Designing an antibody against the Obg OCT domain

The target is the OCT domain of the GTPase Obg from Bacillus subtilis: TMENEEVPFNITRDPDGVFVLSGDSLERLFKMTDFSRDESVKRFARQMRGMGVDEALRERGAKDGDIIRLLEFEFEFID

The starting antibody Fv, with VH and VL each numbered sequentially, is: VH: QVQLVQSGAEVKKPGASVKVSCKASGYTFTSHYIHWVRQAPGQGLEWMGYIFTSIGTTKYNEKFKGKATMTSDTSASTAYMELSSLRSDDTAVYYCARGNLLDLTLLYWGQGTTVTVSS VL: DIVMTQSPSTLSASVGDRVTITCKASQSVSDDLAWYQQKPGKAPKLLISDAKKLKSGVPSRFSGSGSGTEFTLTISSLQPDDFATYFCQQYDSLPRTFGQGTKLEIK

Backbone model:
């Protein structure tokens, strides 16, 4: 049985080496998060970890300090 | 390479104010928190608060409300902390440190700014 | 405020010793605990996040354990470079709070 009908996120690389995160589920979650509030940020981080984003980035060769982009935000991968 | 460079040491008299700067480089300033942490001589670390630099939202440790004011200047990639109505027990080293959106720990720290309040 | 209590406050040890520093939280902080090392005149350095995750570039002799309210930092074989003050810090809730510190001194 094929189990790939829903992909919660995708990772691509842009020409500058930035890891670009995308996908409807991840983007919706990001847009609903108020990053000015600590509890909202913690909830988002838990959900990303539960989706396997950290592990997927690591598998794609992401190292400490590499740049990650999700929508209009850029931040560093901290391993 | 991420760097946080703080302004130099200050000596102030009681009742004065001081504004410490923290200039950031090597990353996108507006996508991160800047935290302020103080350390009195021979003492431990105290978290004072943070500013989310994209929109200027602040959260203060209740202990420092009314004492500290945190601001930022995105065009200069610089965060500021002003301490008002200085007293001798405000003598401390003040650090700025960068948090991360996904890992809420403090990985990058400024070198510290010593503020001495004496009469 | 979540109170973080470290023990011992001061620890004397020799090169090669196995040392253990304990951090207790006044309420559960789940795994949202970090350990920092600080040398005199220097800013703190992050060693461990999420209670157990060793940060890049930190020697493998450092390890973290625990969850909830009790946490431990262990140095398996103490080296001269490890004499410093160590702080735990919770980031489960605001305000962020640090333990009072453990000063690790040469015996």
């Amino acid at each position: 049985t094929m189990e790939n009908e829903e992909v919660p996120f995708n990772i691509t690389r842009d020409p500058d080496g930035v890891f670009v995160l995308s996908g409807d589920s991840l983007e919706r979650l990001f847009k609903m998060t108020d990053f000015s509030r600590d509890e909202s940020v913690k909830r988002f981080a838990r959900q990303m970890r539960g989706m396997g984003v950290d592990e997927a980035l690591r598998e794609r060769g992401a190292k400490d300090g590499d740049i990650i982009r999700l929508l209009e935000f850029e931040f560093e991968f901290i391993d | 390479q991420v760097q946080l460079v703080q302004s130099g040491a200050e000596v102030k008299k009681p009742g004065a104010s001081v504004k410490v700067s923290c200039k950031a480089s090597g990353y996108t300033f507006t996508s991160h928190y800047i935290h302020w942490v103080r350390q009195a001589p021979g003492q431990g670390l105290e978290w004072m608060g943070y500013i989310f630099t994209s929109i200027g939202t602040t959260k203060y440790n209740e202990k420092f409300k009314g004492k500290a004011t945190m601001t930022s200047d995105t065009s200069a990639s610089t965060a500021y902390m002003e301490l008002s109505s200085l007293r001798s027990d405000d003598t401390a080293v003040y650090y700025c440190a960068r948090g991360n959106l996904l890992d809420l720990t403090l990985l990058y720290w400024g070198q510290g700014t010593t503020v001495t309040v004496s009469s | 405020d979540i109170v973080m209590t470290q023990s011992p406050s001061t620890l004397s040890a020799s090169v090669g010793d196995r040392v253990t520093i304990t951090c207790k939280a006044s309420q559960s902080v789940s795994d949202d605990l970090a350990w920092y090392q600080q040398k005199p005149g220097k800013a703190p350095k992050l060693l461990i996040s999420d209670a157990k995750k060793l940060k890049s570039g930190v020697p493998s002799r450092f390890s973290g354990s625990g969850s909830g309210t009790e946490f431990t930092l262990t140095i398996s074989s103490l080296q001269p470079d490890d004499f410093a003050t160590y702080f735990c810090q919770q980031y489960d809730s605001l305000p962020r709070t640090f333990g009072q510190g453990t000063k690790l001194e040469i015996k």

Every structure and outcome here reflects a computational prediction of the interface, and none is a laboratory measurement.

Round 1. Problem: VH Tyr33 (CDR-H1) hydrogen-bonds to the target's Phe35 backbone and touches Val41, while the backbone of VL Tyr91 (CDR-L3) bonds to target Lys42. What follows from mutating Tyr33 to Lys and Tyr91 to Asp? Solution: A large predicted gain makes this the current lead. Both bonds persist, and VH Lys33 adds a salt bridge to target Asp38. That charge pairing may help, though neither mutation is tested alone.

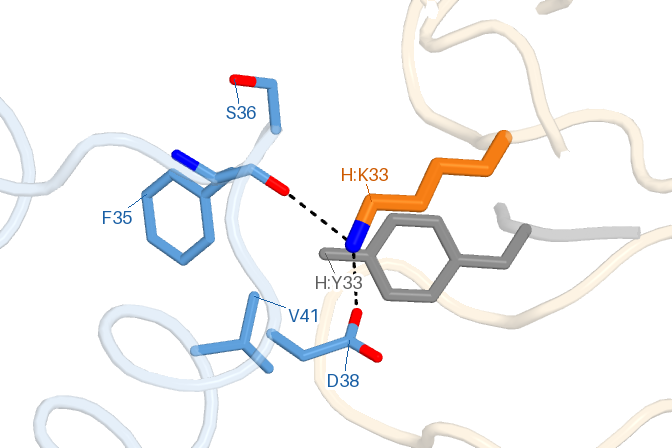
VH Tyr33 to Lys near target Phe35 and Asp38, with the old side chain gray, the new orange and target residues blue. The close-ups each come from a single predicted structure, whose polar contacts are dashed; a bond that most other predictions lack is treated as absent in the text.

Round 2. Problem: VH Tyr50 (CDR-H2) hydrogen-bonds to target Ser36 and Asp38, and VL Leu94 (CDR-L3) grazes that aspartate. Do Tyr50 to Gln and Leu94 to Ser matter? Solution: The pair is predicted to be neutral, so the lead stands. VH Gln50 keeps the bond to Ser36, and VL Ser94 probably gives up little by losing contact.

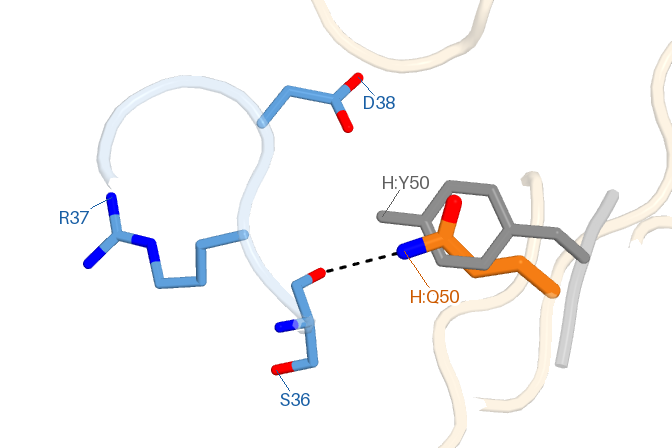
VH Tyr50 to Gln beside target Ser36, Arg37 and Asp38.

Round 3. Problem: In CDR-H3, VH Leu101 nestles among target Phe30, Phe35, Phe73 and Phe75, and VH Asp103 touches target Ile78. How do Leu101 to Tyr and Asp103 to Leu fare? Solution: The variant ranks far lower. VH Tyr101 moves toward target Met48 and Asp54, keeping only Phe75 of the four rings, and VH Leu103 meets target Val41. Tyrosine may be too large and polar for the cluster.

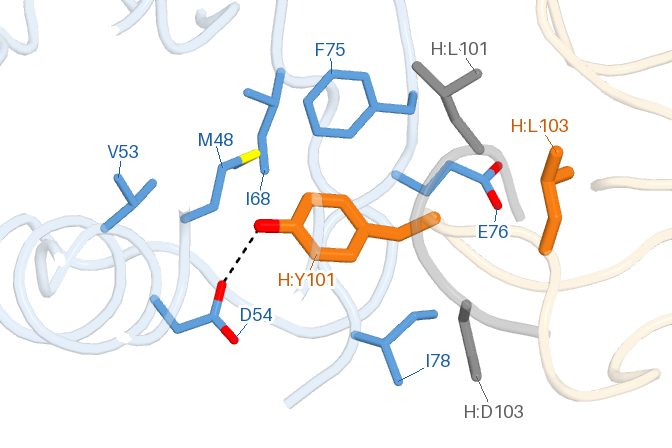
VH Leu101 to Tyr and Asp103 to Leu near target Met48, Asp54 and Phe75, with the old binder overlaid on the new pose.

Round 4. Problem: VH Thr57 (CDR-H2) rests on target Ser36, and VH Leu104 (CDR-H3) on the target's helical Asp38, Val41 and Lys42. What about Thr57 to Asp with Leu104 to Phe? Solution: The calculation slightly favors them, and both join the lead. VH Phe104 keeps the same neighbors, while VH Asp57 adds a hydrogen bond to Ser36, perhaps offsetting the loss of VH Lys33's salt bridge.

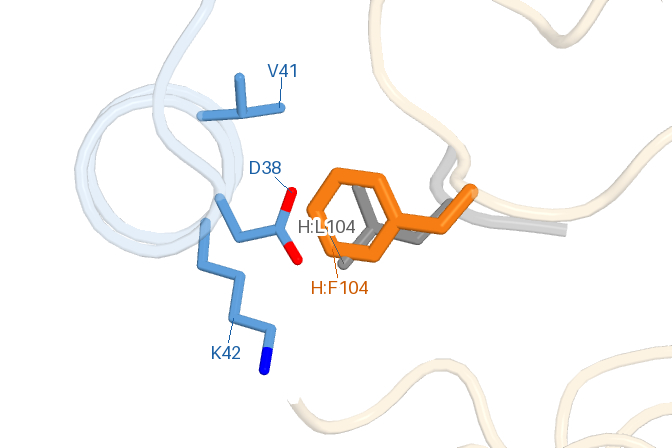
VH Leu104 to Phe against target Asp38, Val41 and Lys42.

Round 5. Problem: VH Tyr108 (CDR-H3) brushes target Glu76, and VL Asp32 (CDR-L1) forms a salt bridge with target Lys42. Where do Tyr108 to Ala and Asp32 to Trp rank? Solution: They fall below the current lead. VH Ala108 makes no lasting contact, and VL Trp32 lies against Lys42 without balancing its charge, a likely cost.

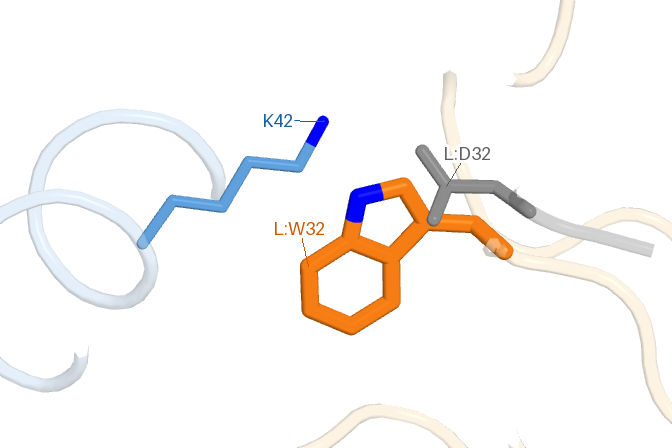
VL Asp32 to Trp beside target Lys42.

Round 6. Problem: In CDR-L3, VL Asp91 now lacks a stable contact, while VL Arg96 pairs with target Asp38. What do Asp91 to Ala and Arg96 to Gly bring? Solution: The predicted loss is large. VL Ala91 regains the backbone bond to target Lys42, but VL Gly96 leaves Asp38. Removing the arginine plausibly costs both charge pairing and loop rigidity.

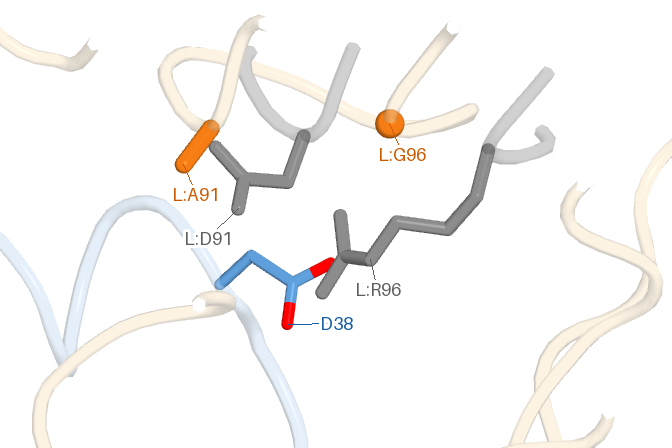
VL Asp91 to Ala and Arg96 to Gly near target Asp38.

Round 7. Problem: VH Thr28 (CDR-H1) hydrogen-bonds to target Glu74. What if Thr28 to Ala accompanies VL Arg96 to Lys, at the salt bridge with target Asp38? Solution: The calculation disfavors this pair. VL Lys96 keeps the bridge but sits near the target's positive Lys42, and VH Ala28 loses the hydrogen bond. Either could be responsible.

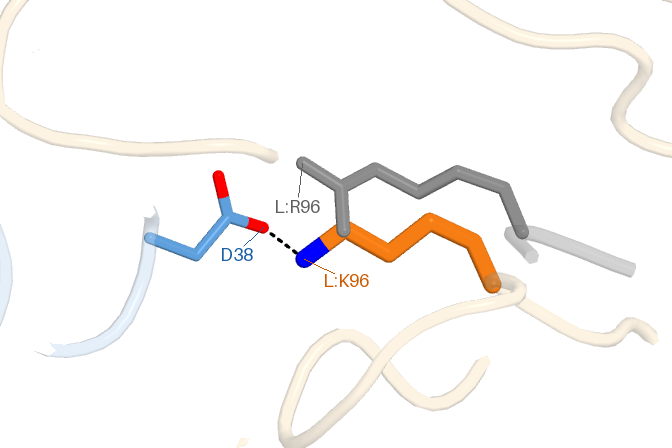
VL Arg96 to Lys facing target Asp38.

Round 8. Problem: VH Lys33 bonds to the target's Phe35 backbone, and VH Ser54 (CDR-H2) touches target Phe73. How do Lys33 to Phe and Ser54 to Tyr compare with the lead? Solution: A weaker binder is expected. The pose shifts, with VH Phe33 on target Val41 and VH Tyr54 on target Phe35 and Phe73. Phenylalanine cannot supply lysine's hydrogen bond, which may explain the drop.

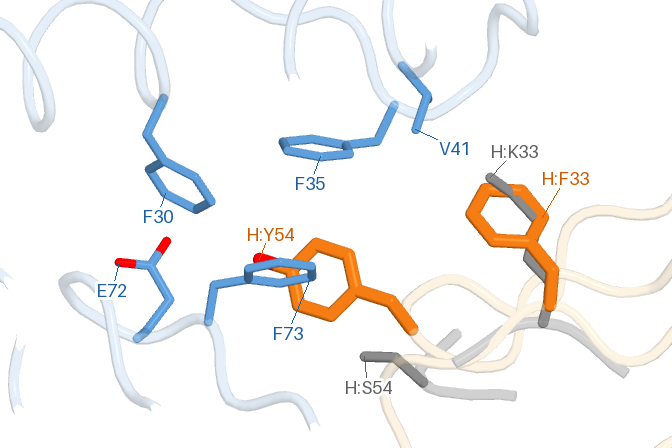
VH Lys33 to Phe and Ser54 to Tyr near target Phe35, Val41 and Phe73, with the old binder overlaid on the new pose.

Round 9. Problem: VH Phe104 covers target Asp38, Val41 and Lys42, VL Lys55 (CDR-L2) grazes target Asp64, and VL Arg96 pairs with Asp38. What comes of Phe104 to Leu, Lys55 to Arg and Arg96 to Tyr? Solution: A slight predicted gain carries all three forward. VL Arg55 forms a salt bridge with Asp64 and touches target Ile78. Asp38 meets VH Leu104, hydrogen-bonds to VL Tyr96 and regains its bridge to VH Lys33, which may make the charge at VL 96 dispensable.

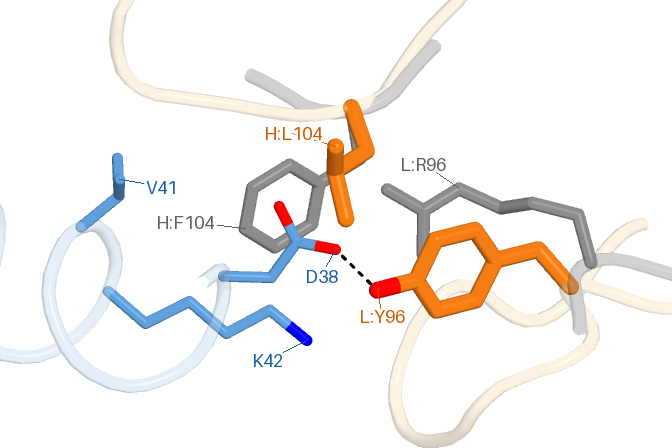
VH Phe104 to Leu and VL Arg96 to Tyr around target Asp38, Val41 and Lys42.

Round 10. Problem: VH Ser54 touches target Phe73, and VH Asp57 bonds to target Ser36. Do Ser54 to Tyr and Asp57 to Thr move the ranking? Solution: It hardly changes, and the lead stays. VH Tyr54 gains a hydrogen bond to target Glu72 while VH Thr57 loses the one to Ser36, possibly an even trade.

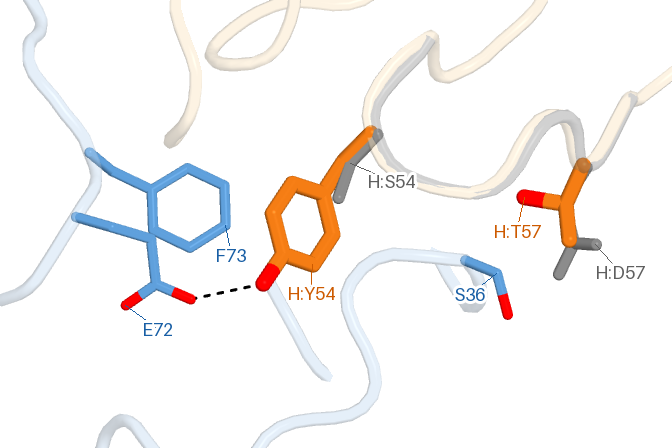
VH Ser54 to Tyr and Asp57 to Thr beside target Ser36, Glu72 and Phe73.

Round 11. Problem: VH Leu107 (CDR-H3) leans on target Glu76, and VL Tyr96 bonds to target Asp38. What is the effect of Leu107 to Asn with Tyr96 to Glu? Solution: It is predicted to be deleterious. VH Asn107 hydrogen-bonds to Glu76, but VL Glu96 loses Asp38, probably because the two acids repel.

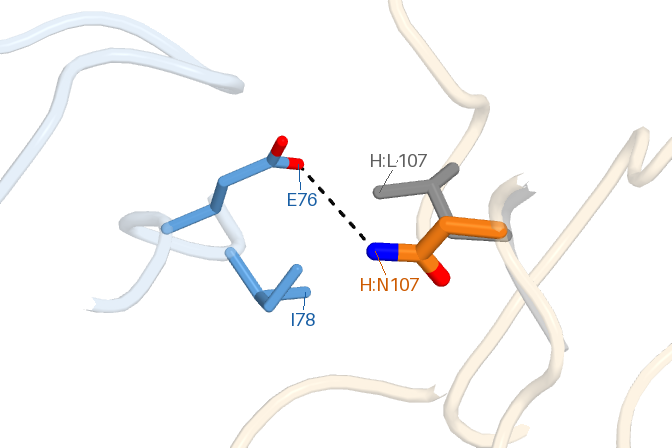
VH Leu107 to Asn near target Glu76 and Ile78.

Round 12. Problem: VH Lys33 engages target Phe35 and Asp38, and VH Ser54 meets target Phe73. How about Lys33 to Val and Ser54 to Met? Solution: The design ranks far lower. Its placement is too uncertain to read contacts from, although valine could make neither of lysine's polar interactions.

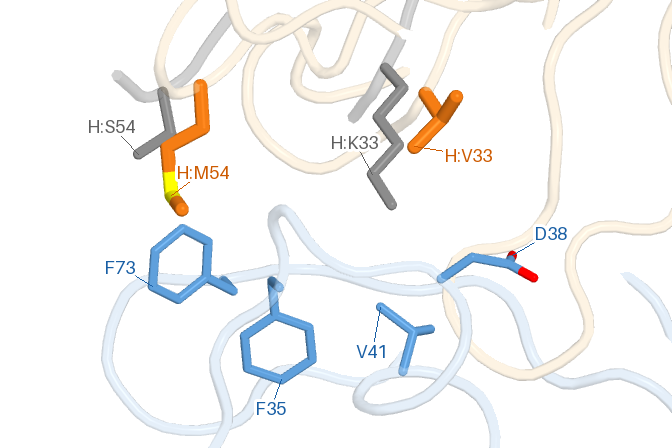
VH Lys33 to Val and Ser54 to Met with target Phe35, Asp38 and Phe73.

Round 13. Problem: VH Phe52 (CDR-H2) and Leu101 contact the target's phenylalanine cluster, and VH Leu107 its Glu76. What happens with Phe52 to Asp, Leu101 to Val and Leu107 to Tyr? Solution: The calculation strongly disfavors them. In a shifted pose, VH Asp52 disengages, VH Val101 reaches only target Phe73 and Phe75, and VH Tyr107 meets target Ile78. Poorer hydrophobic burial is the likely cause.

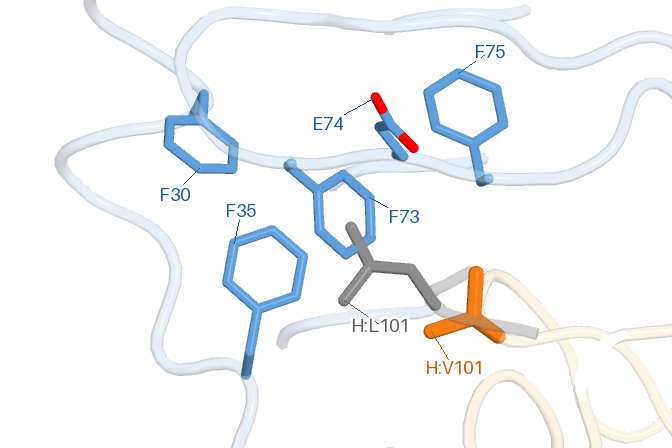
VH Leu101 to Val among target Phe30, Phe35, Phe73 and Phe75.

Round 14. Problem: VH Leu101 fills that cluster, VH Leu102 touches target Phe44, Met48 and Phe75, and VL Ser93 (CDR-L3) has no stable partner. How do Leu101 to Phe, Leu102 to Tyr and Ser93 to Asp fare? Solution: A much weaker binder is expected. VH Phe101 loses target Phe30, VH Tyr102 trades target Phe44 for Ala45, and VL Asp93 stays unengaged. The rings seem to fit less well than leucines.

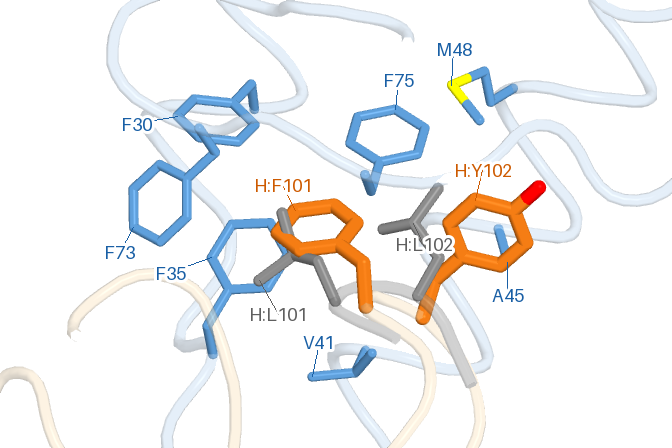
VH Leu101 to Phe and Leu102 to Tyr near target Phe35, Ala45, Met48 and Phe75.

Round 15. Problem: VH Tyr50 and VL Tyr96 both touch and hydrogen-bond to target Asp38. What do Tyr50 to Arg and Tyr96 to Asn yield? Solution: The result is a predicted loss. VH Arg50 forms a salt bridge with Asp38, but VL Asn96 loses contact, suggesting that added charge does not replace the enclosing rings.

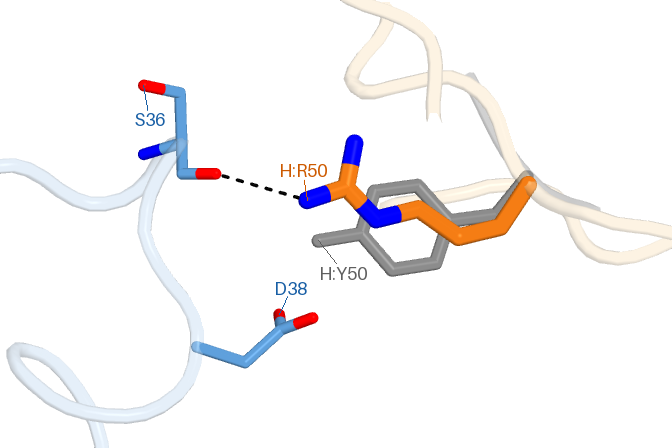
VH Tyr50 to Arg beside target Ser36 and Asp38.

Round 16. Problem: VH Lys59 (CDR-H2) bonds to the target's Ser36 backbone, and VH Asp103 skims its Ile78. Do Lys59 to Leu and Asp103 to Tyr make a difference? Solution: They rank level with the lead and are not kept. VH Leu59 touches target Arg37 and VH Tyr103 rests on Ile78. VH Tyr50 picks up a bond to Ser36, perhaps compensating.

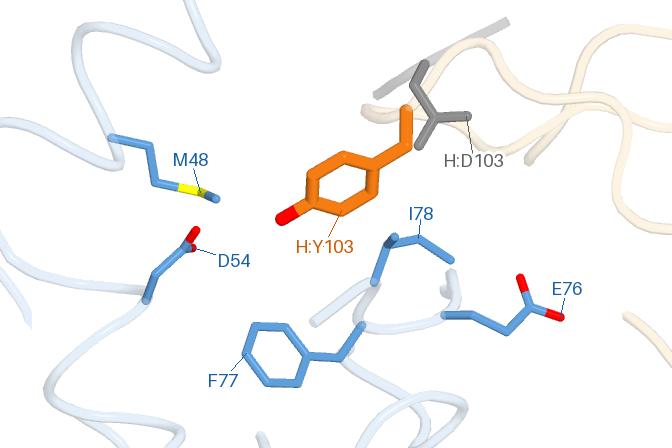
VH Asp103 to Tyr near target Glu76, Phe77 and Ile78.

Round 17. Problem: VH Ser54 meets target Phe73, and VH Leu102 meets target Phe44, Met48 and Phe75. Where do Ser54 to Leu and Leu102 to Tyr land? Solution: They rank far below the current lead. VH Leu54 loses contact, and VH Tyr102 bonds to the target's Glu76 backbone but again misses Phe44. CDR-H1 also loses its bonds to the target's Glu74 backbone, hinting that the added bulk unseats neighbors.

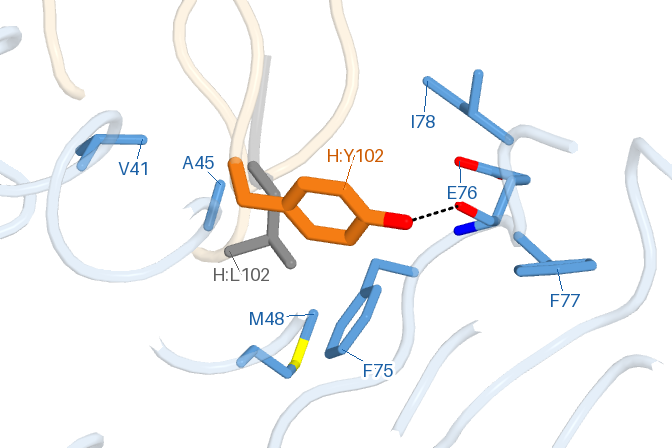
VH Leu102 to Tyr near target Met48, Phe75 and Glu76.

Round 18. Problem: VH Ser31 (CDR-H1) bonds to the target's Glu74 backbone, and VL Arg55 pairs with target Asp64. What follows from Ser31 to Lys and Arg55 to Tyr? Solution: They are predicted to be strongly deleterious. VH Lys31 touches target Glu72 and Phe73, and VL Tyr55 touches target Asp64 and Ile78. Packing apparently cannot replace the lost hydrogen bond and salt bridge.

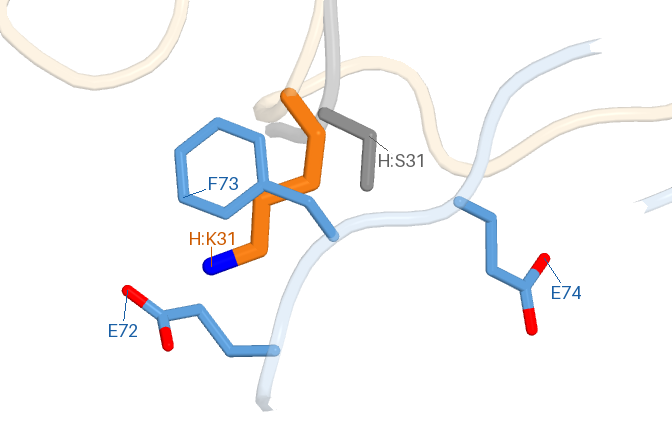
VH Ser31 to Lys beside target Glu72, Phe73 and Glu74.

Round 19. Problem: VH His32 (CDR-H1) and Asn100 (CDR-H3) bond to the target backbone at Glu74 and Glu76 respectively, and VH Leu102 contacts target Phe44, Met48 and Phe75. What about His32 to Arg, Asn100 to Met and Leu102 to Trp? Solution: A large loss is predicted. No reliable pose emerges, so crowding and broken hydrogen bonds are only possible explanations.

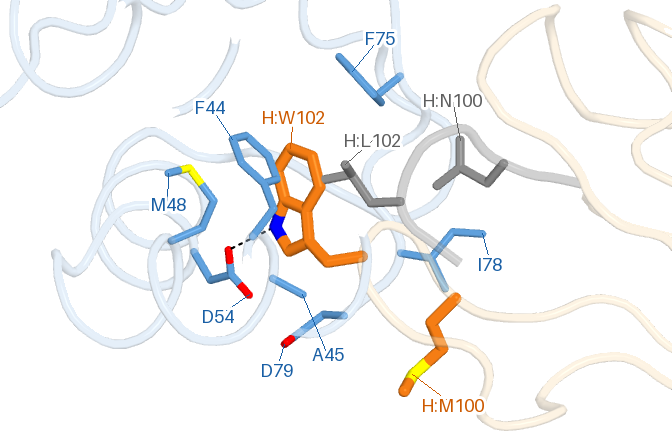
VH Asn100 to Met and Leu102 to Trp with target Phe44, Met48 and Phe75.

The best design is the lead from round 9, which ranks far higher than the start and carries VH Lys33 and Asp57 with VL Arg55, Asp91 and Tyr96: VH: QVQLVQSGAEVKKPGASVKVSCKASGYTFTSHKIHWVRQAPGQGLEWMGYIFTSIGDTKYNEKFKGKATMTSDTSASTAYMELSSLRSDDTAVYYCARGNLLDLTLLYWGQGTTVTVSS VL: DIVMTQSPSTLSASVGDRVTITCKASQSVSDDLAWYQQKPGKAPKLLISDAKKLRSGVPSRFSGSGSGTEFTLTISSLQPDDFATYFCQQDDSLPYTFGQGTKLEIK

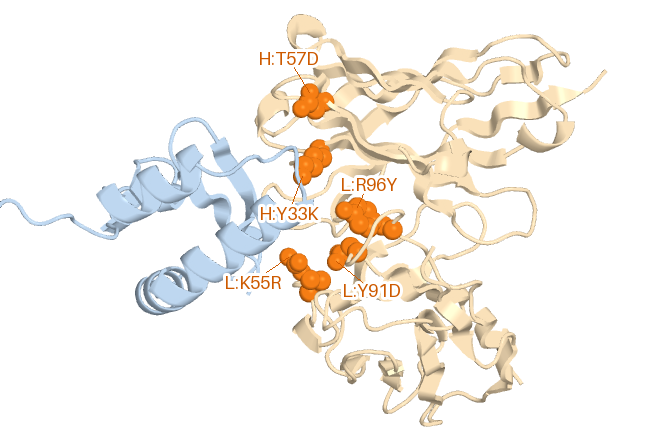
The final complex, with the target pale blue, the binder pale orange and side chains that differ from the start as orange spheres.

The predictions favor a hydrophobic center, with VH Leu101 and Phe52 against the target's phenylalanine cluster and VH Leu102 against its Phe44 and Met48. Alongside, they favor the polar VH Ser31, His32 and Asn100, which hydrogen-bond to the target strand's backbone at Glu74 and Glu76.

Around this center, the preferred design matches the target's charges. Target Asp38 takes VH Lys33 and tyrosines at VH 50 and VL 96, while target Lys42, Asp64 and Glu76 pair with VL Asp32, VL Arg55 and VH Arg98 respectively.

Because the mutations come in groups, lessons about single positions remain inferences. VH 59 and 103 and VL 94 appear tolerant. The calculation disfavors variants with aromatic rings at VH 101 or 102, nonpolar residues at VH 33, a short or acidic residue at VL 96, or bulk in place of the salt bridges at VL 32 and 55.